# Nanobody substitutions against a PRC-barrel domain protein

The target is a PRC-barrel domain containing protein from Halobacteriales.

Target sequence: MAEPITEADQGKQVVGQDGESIGTIMKVDQGVAHVNLDSDLPESVKQRFDWGDQDDYTLQETDVESVTDNEVVISPGRE

Starting nanobody, numbered sequentially along the chain: QVQLQESGGGLVQPGGSLRLSCAASGSFFKINLSGWYRQAPGKQREQVATIFDDGNIKYADSVKGRFTISRDNAKNTVYLQMNSLKPEDTAVYYCNANYTLYSGRNKASWGQGTQVTVSS

Predicted structure:
Amino acid sequence: MAEPITEADQGKQVVGQDGESIGTIMKVDQGVAHVNLDSDLPESVKQRFDWGDQDDYTLQETDVESVTDNEVVISPGRE
Amino acid sequence: QVQLQESGGGLVQPGGSLRLSCAASGSFFKINLSGWYRQAPGKQREQVATIFDDGNIKYADSVKGRFTISRDNAKNTVYLQMNSLKPEDTAVYYCNANYTLYSGRNKASWGQGTQVTVSS
């Protein structure tokens, strides 16, 4: 079970399981992390995580694979 | 898109000081959160210092009391004053900014990094 995301995680880098940079935690509200995606995020990464052209992305605790001291690692995308 | 340019890195002896700058440029944006991160070879990128929109500041425990983040909103520039540098501070330092474009879209950008080396 991944650890809960809290306000202490604001500012952490969000990465995929291969270490690829995804975005940054901007704000955390009650376990829901609001993530600003990297502006140069490859289209293939967006499609793998089903993010289309959306600007505002949220992570529920169930989307989170792990939280380390340095990073939030998210679960693999749907494909 | 917002471009970030770091400067101020270099080689310095232990106990020395450096000041990093990160200038953001682009059309019609507002920075909401910005900060400094670092990555040494073989390690994860570490959050070093973050300044939030409300003025709150977060430092990694390893740099508290030695590093100071500040910003100049008129110049869209964030600074990292690094004092009492130690060999373990050696890393590539990256600037990150979270911003809102005039269109209302929220994005994050990373700089290309600036090397800081602390060695006698």

All structures and outcomes here come from computed predictions of the interface, not from measurements of binding.

## 1. Lys107 to Arg

Changing Lys107 to Arg in the nanobody's CDR3 gives higher predicted affinity. Both side chains rest against target Ser39, but arginine adds a hydrogen bond to the backbone of target Gln54. Binder Arg105 also gains a salt bridge to target Asp53, and binder Asn106 a backbone hydrogen bond with target Asp55, so the guanidinium probably helps seat this whole stretch. The mutant becomes the parent, the design to beat.

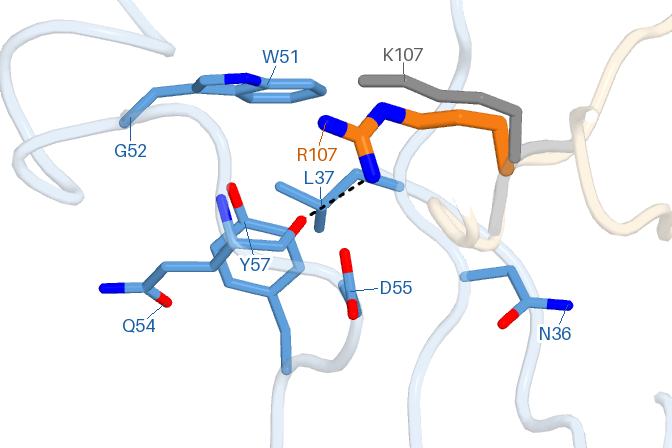
Lys107 to Arg near target Gln54 and Asp55, with the old side chain gray, the new one orange and target residues blue. Dashes in these pictures mark polar contacts in a single prediction; some don't hold up in repeat predictions, and the text doesn't count them.

## 2. Ser103 to Tyr

With Ser103 to Tyr in CDR3, predicted affinity is essentially unchanged. Serine has no stable contact with the target, and the ring only grazes target Asp55. The position seems peripheral, and the parent stays.

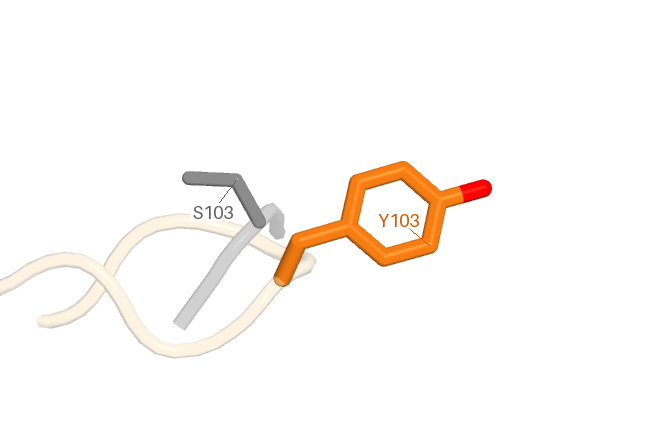
Ser103 to Tyr, with no target residue close enough to draw.

## 3. Ala108 to Pro

Predicted affinity is far lower for Ala108 to Pro. This CDR3 alanine lies against target Asn36 while its backbone hydrogen-bonds with target Leu37 and Ser39. The mutant cannot be placed reliably on the target. Proline lacks an amide hydrogen and restricts the backbone, which likely spoils that pairing.

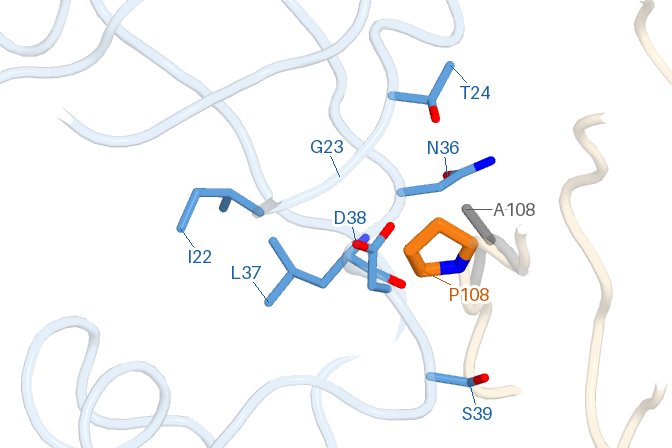
Ala108 to Pro, overlaid on the parent's pose beside target Asn36, Leu37 and Ser39.

## 4. Ser109 to Gly

Ser109 to Gly, at the end of CDR3, leaves predicted affinity much lower. The serine's hydrogen bond to target Ser39 gives way to a glancing contact. Binder Asn32 and Leu33 also leave target Met26, and binder Asn96 loses its hydrogen bond to target Thr24. A missing hydroxyl and a looser backbone may together unsettle the fit.

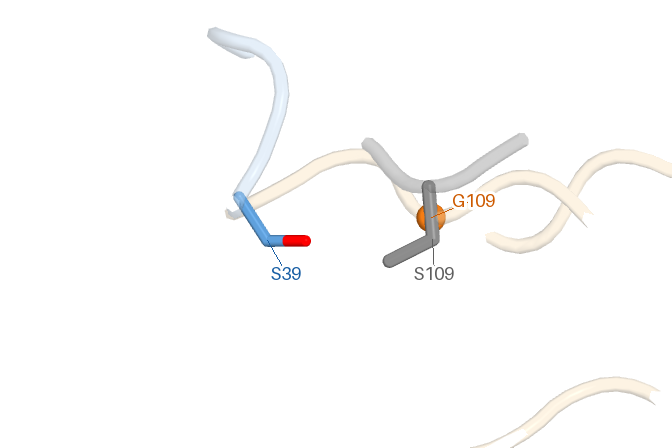
Ser109 to Gly beside target Ser39.

## 5. Tyr99 to Trp

The CDR3 mutant Tyr99 to Trp has lower predicted affinity. Tyrosine only brushes target Asn36 and Ser39, whereas tryptophan packs against Ser39, and binder Arg45 now meets target Gln13. However, binder Asn32 and Leu33 lose target Met26, and binder Asn96 loses target Thr24. The larger ring may gain its contact by shifting the binder.

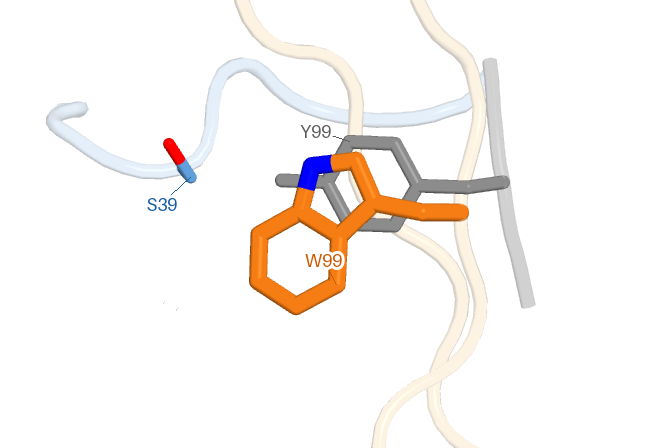
Tyr99 to Trp beside target Ser39.

## 6. Arg105 to Tyr

Changing Arg105 to Tyr in CDR3 lowers predicted affinity. Arginine forms a salt bridge with target Asp53 and lies along Asp55; tyrosine packs against target Asp53 and Gln54 but brings no charge. Binder Phe52 gains target Gly11, while binder Asn32 and Leu33 lose target Met26 and binder Asn98 loses target Thr24. Packing appears a poor replacement for charge on this acidic loop.

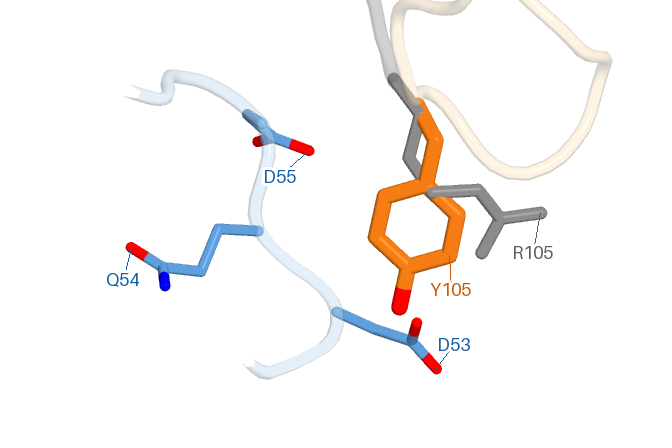
Arg105 to Tyr near target Asp53, Gln54 and Asp55.

## 7. Tyr99 to Thr

For Tyr99 to Thr, predicted affinity is far lower. Threonine makes no lasting target contact, and the same Met26 and Thr24 contacts on the target disappear as with tryptophan. The tyrosine's own light contacts hardly explain such a drop; its ring may instead support the shape of CDR3.

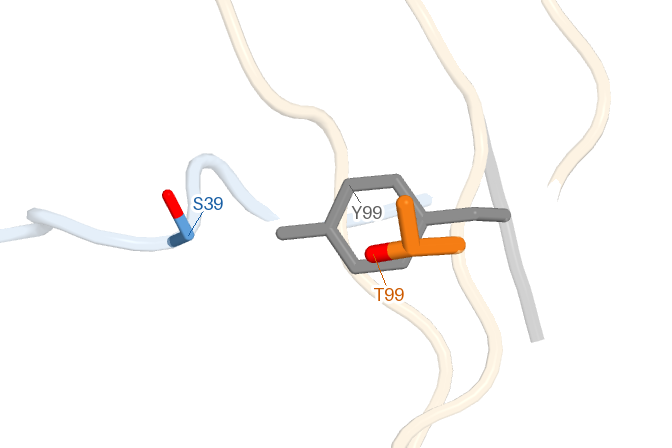
Tyr99 to Thr near target Ser39.

## 8. Asn106 to Gln

Asn106 to Gln yields lower predicted affinity. The CDR3 asparagine hydrogen-bonds to target Asp56 and pairs backbone to backbone with target Asp55. Glutamine loses both bonds and leans on target Met26 instead. The amide is the same, so the extra methylene probably spoils the geometry.

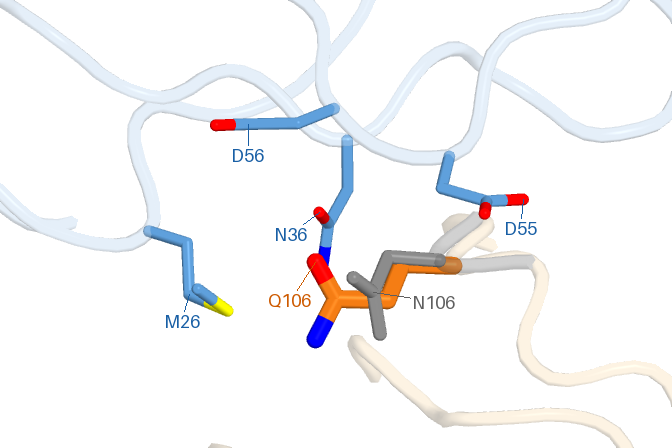
Asn106 to Gln among target Met26, Asp55 and Asp56.

## 9. Asn98 to Ser

Predicted affinity falls much lower with Asn98 to Ser in CDR3. Asparagine packs against target Thr24 and Asn36 and hydrogen-bonds to the latter. Serine keeps only the packing with Asn36, and binder Arg105 loses its salt bridge to target Asp53. Though polar, serine seems too short to span this site.

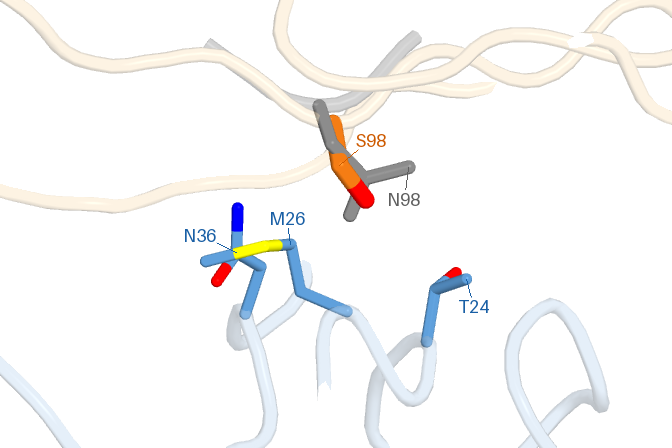
Asn98 to Ser near target Thr24 and Asn36.

## 10. Ala108 to Asn

Ala108 to Asn lowers predicted affinity. Asparagine keeps the backbone pairing with target Leu37 and Ser39 and adds hydrogen bonds to target Thr24 and Asp38, while binder Arg105 gains one to the backbone of target Asp53. But binder Asn98 loses target Thr24, and binder Asn106 loses its bonds to target Asp55 and Asp56. The larger side chain seems to make contacts at its neighbors' expense.

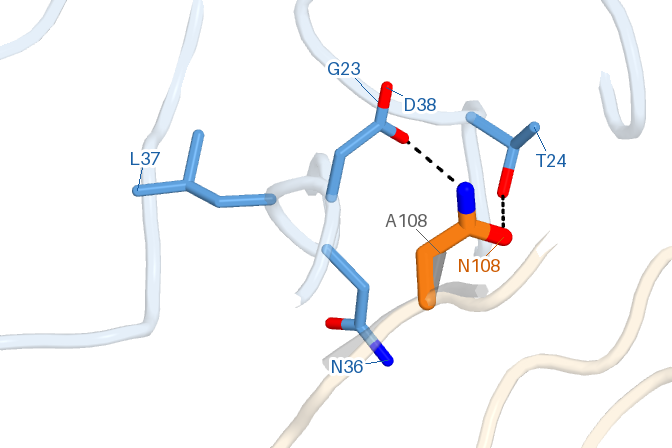
Ala108 to Asn near target Thr24, Asn36, Leu37 and Asp38.

## 11. Asn106 to His

The Asn106 to His mutant comes out lower in predicted affinity. Histidine preserves the backbone bond with target Asp55 but not the hydrogen bond to target Asp56. Since glutamine loses that bond too, the position appears to need asparagine's particular reach.

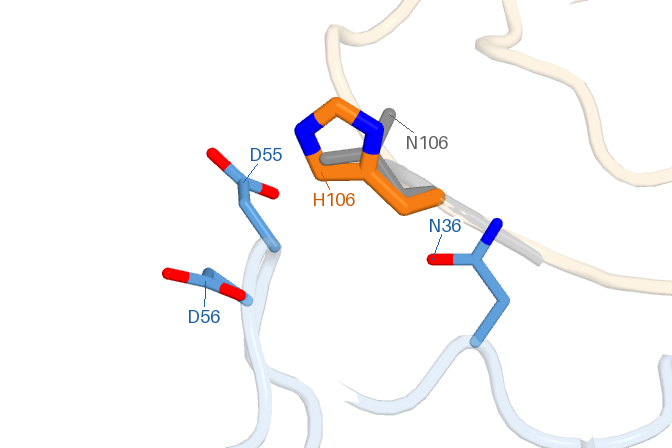
Asn106 to His near target Asp55 and Asp56.

## 12. Tyr99 to Arg

Tyr99 to Arg gives far lower predicted affinity. The model finds no dependable binding arrangement, so no new contacts can be set against tyrosine's faint ones. Tryptophan costs less than threonine or arginine, suggesting that an aromatic ring matters here, preferably one of tyrosine's size.

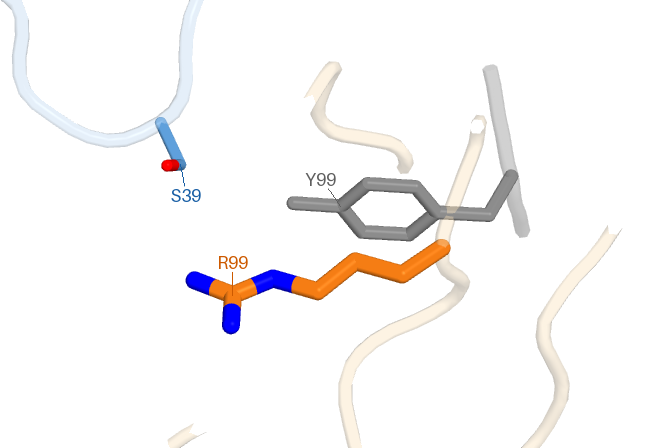
Tyr99 to Arg near target Ser39.

## 13. Leu33 to Met

In CDR1, Leu33 to Met gives higher predicted affinity. Leucine packs against target Met26; methionine keeps that contact and also reaches target Gly11. Its longer, unbranched side chain probably fits better between the two. This mutant, which retains Arg107, becomes the parent.

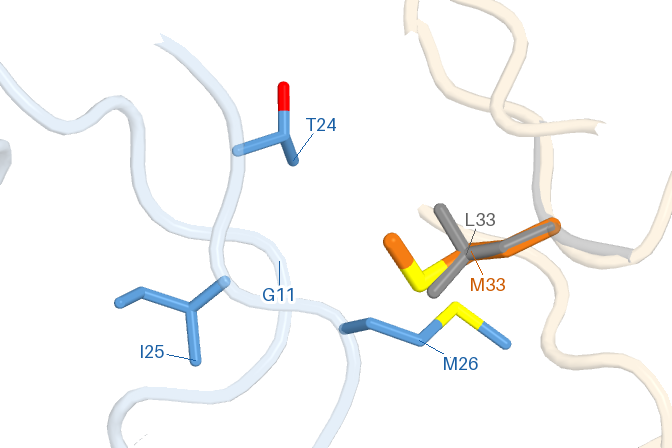
Leu33 to Met near target Gly11 and Met26.

## 14. Arg105 to Gln

Predicted affinity is lower with Arg105 to Gln. In the current parent, arginine forms salt bridges with both target Asp53 and Asp55, which neutral glutamine merely skims. Binder Asn106 also loses its bond to target Asp56, and binder Arg107 its links to target Asp53 and Gln54. The charge at 105 likely holds these neighbors in place.

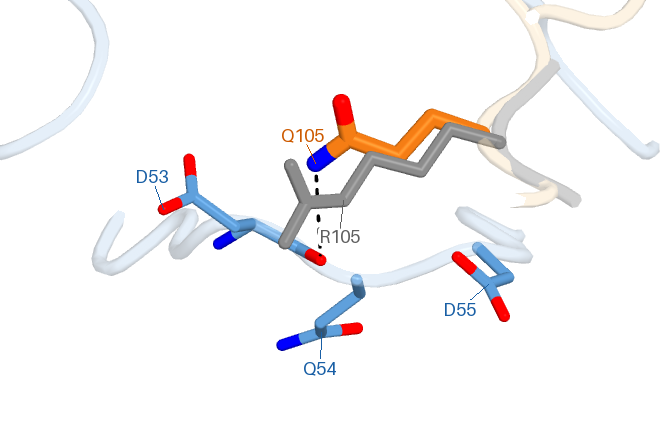
Arg105 to Gln near target Asp53, Gln54 and Asp55.

## 15. Arg107 to Lys

Reverting Arg107 to Lys makes predicted affinity much lower. Lysine still touches target Ser39 but lacks the salt bridge to target Asp53 and the bond to target Gln54's backbone that arginine makes in this parent. Binder Arg105 loses target Asp53, and binder Asn106 its backbone bond with target Asp55. New contacts from binder Asn98 to target Met26 and binder Trp110 to target Ser21 do not compensate. Charge alone seems insufficient without the guanidinium's spread of hydrogen-bond donors.

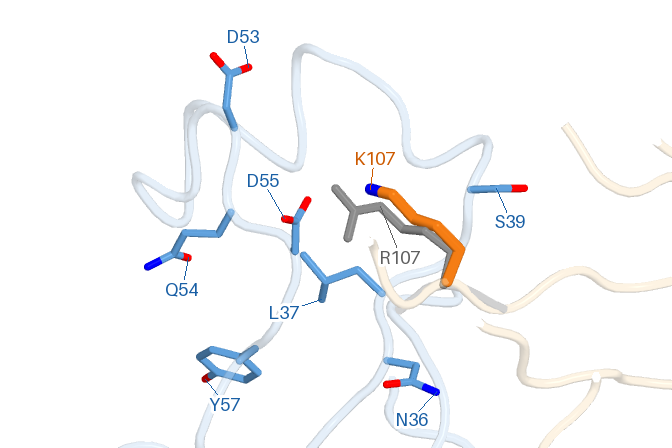
Arg107 to Lys near target Ser39, Asp53, Gln54 and Asp55.

## 16. Asn96 to Thr

Asn96 to Thr, at the base of CDR3, leads to far lower predicted affinity. Asparagine hydrogen-bonds to target Thr24, and the mutant has no trustworthy docked structure. The shorter, branched threonine may miss that bond or disturb the loop, though the contacts cannot say which.

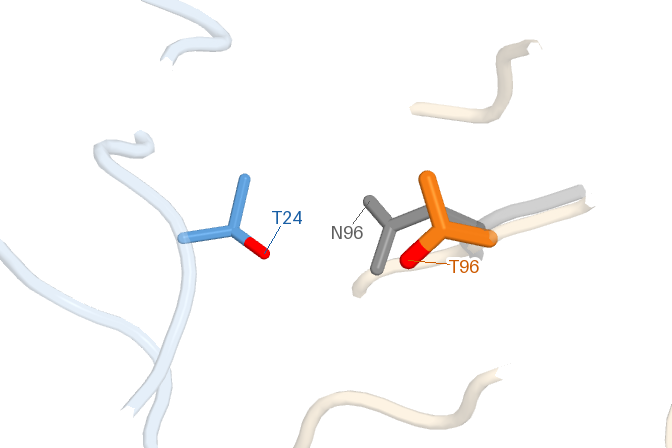
Asn96 to Thr, overlaid on the parent's pose beside target Thr24.

## 17. Arg105 to Val

With Arg105 to Val, predicted affinity is lower. Both salt bridges go, leaving only slight contact with target Asp55. Binder Asn106 loses its bonds to target Asp55 and Asp56, and binder Arg107 its bond to target Gln54. Aromatic, polar and aliphatic replacements all fall short, pointing to a need for a long, positive side chain.

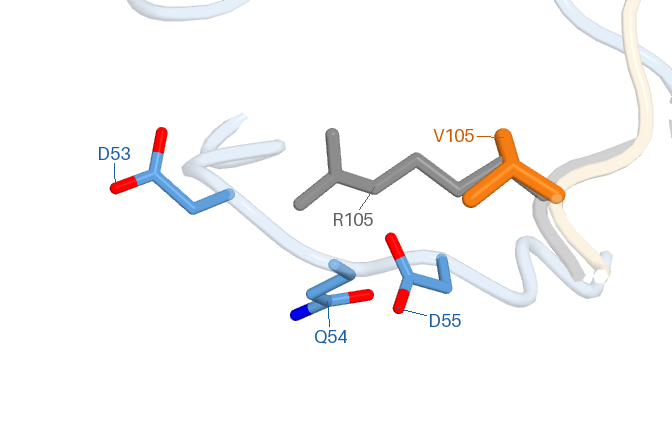
Arg105 to Val near target Asp53, Gln54 and Asp55.

## 18. Arg107 to Tyr

Arg107 to Tyr results in lower predicted affinity. The ring keeps the packing against target Ser39 but neither link to target Asp53 and Gln54. Binder Arg105 stops packing against target Asp55, and binder Asn106 loses target Asp56. Like lysine, tyrosine apparently fills the space without supplying arginine's polar contacts.

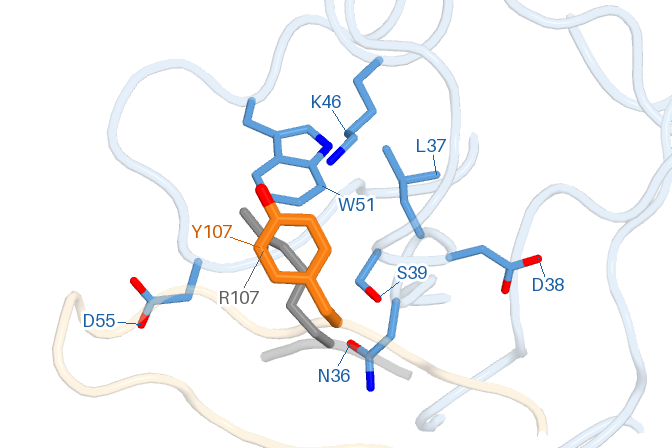
Arg107 to Tyr near target Ser39 and Asp55.

## The resulting design and what the predictions favor

The best design carries Lys107 to Arg and Leu33 to Met. Its predicted affinity is far higher than the starting nanobody's, and its interface is modelled with moderate confidence.

Final sequence: QVQLQESGGGLVQPGGSLRLSCAASGSFFKINMSGWYRQAPGKQREQVATIFDDGNIKYADSVKGRFTISRDNAKNTVYLQMNSLKPEDTAVYYCNANYTLYSGRNRASWGQGTQVTVSS

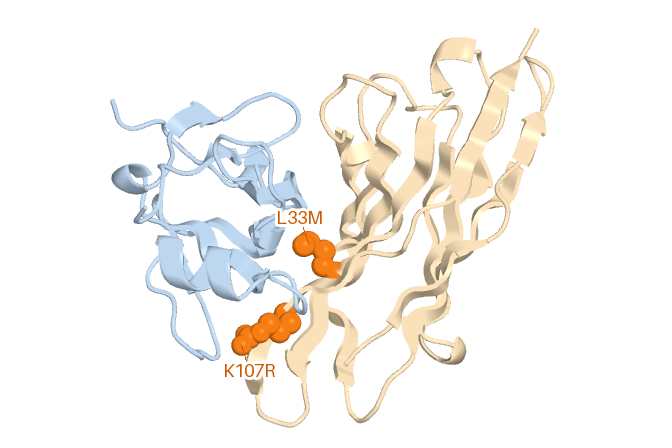
The final complex, with the target pale blue, the binder pale orange and the side chains that differ from the start as orange spheres.

The predictions favor an interface carried largely by CDR3. Against the target's acidic Asp53 to Asp56 loop, they prefer arginines at binder positions 105 and 107 with a short amide, Asn106, between them. Target Thr24 and Asn36 suit binder Asn96 and Asn98. Target Leu37 and Ser39 call for backbone pairing with a small residue, binder Ala108, followed by the hydroxyl of Ser109. Binder Met33 supplies flexible hydrophobic packing between target Gly11 and Met26, and Tyr99 is best kept despite its slight contact.

Binder Tyr37, Gln44, Gln47, Phe52, Lys58 and Trp110 also meet the target, but are untested. The changes to avoid are neutral residues at 105, lysine or tyrosine at 107, longer side chains at 106, shorter ones at 96, 98 or 109, and proline or extra bulk at 108, where new contacts can come at the cost of existing ones.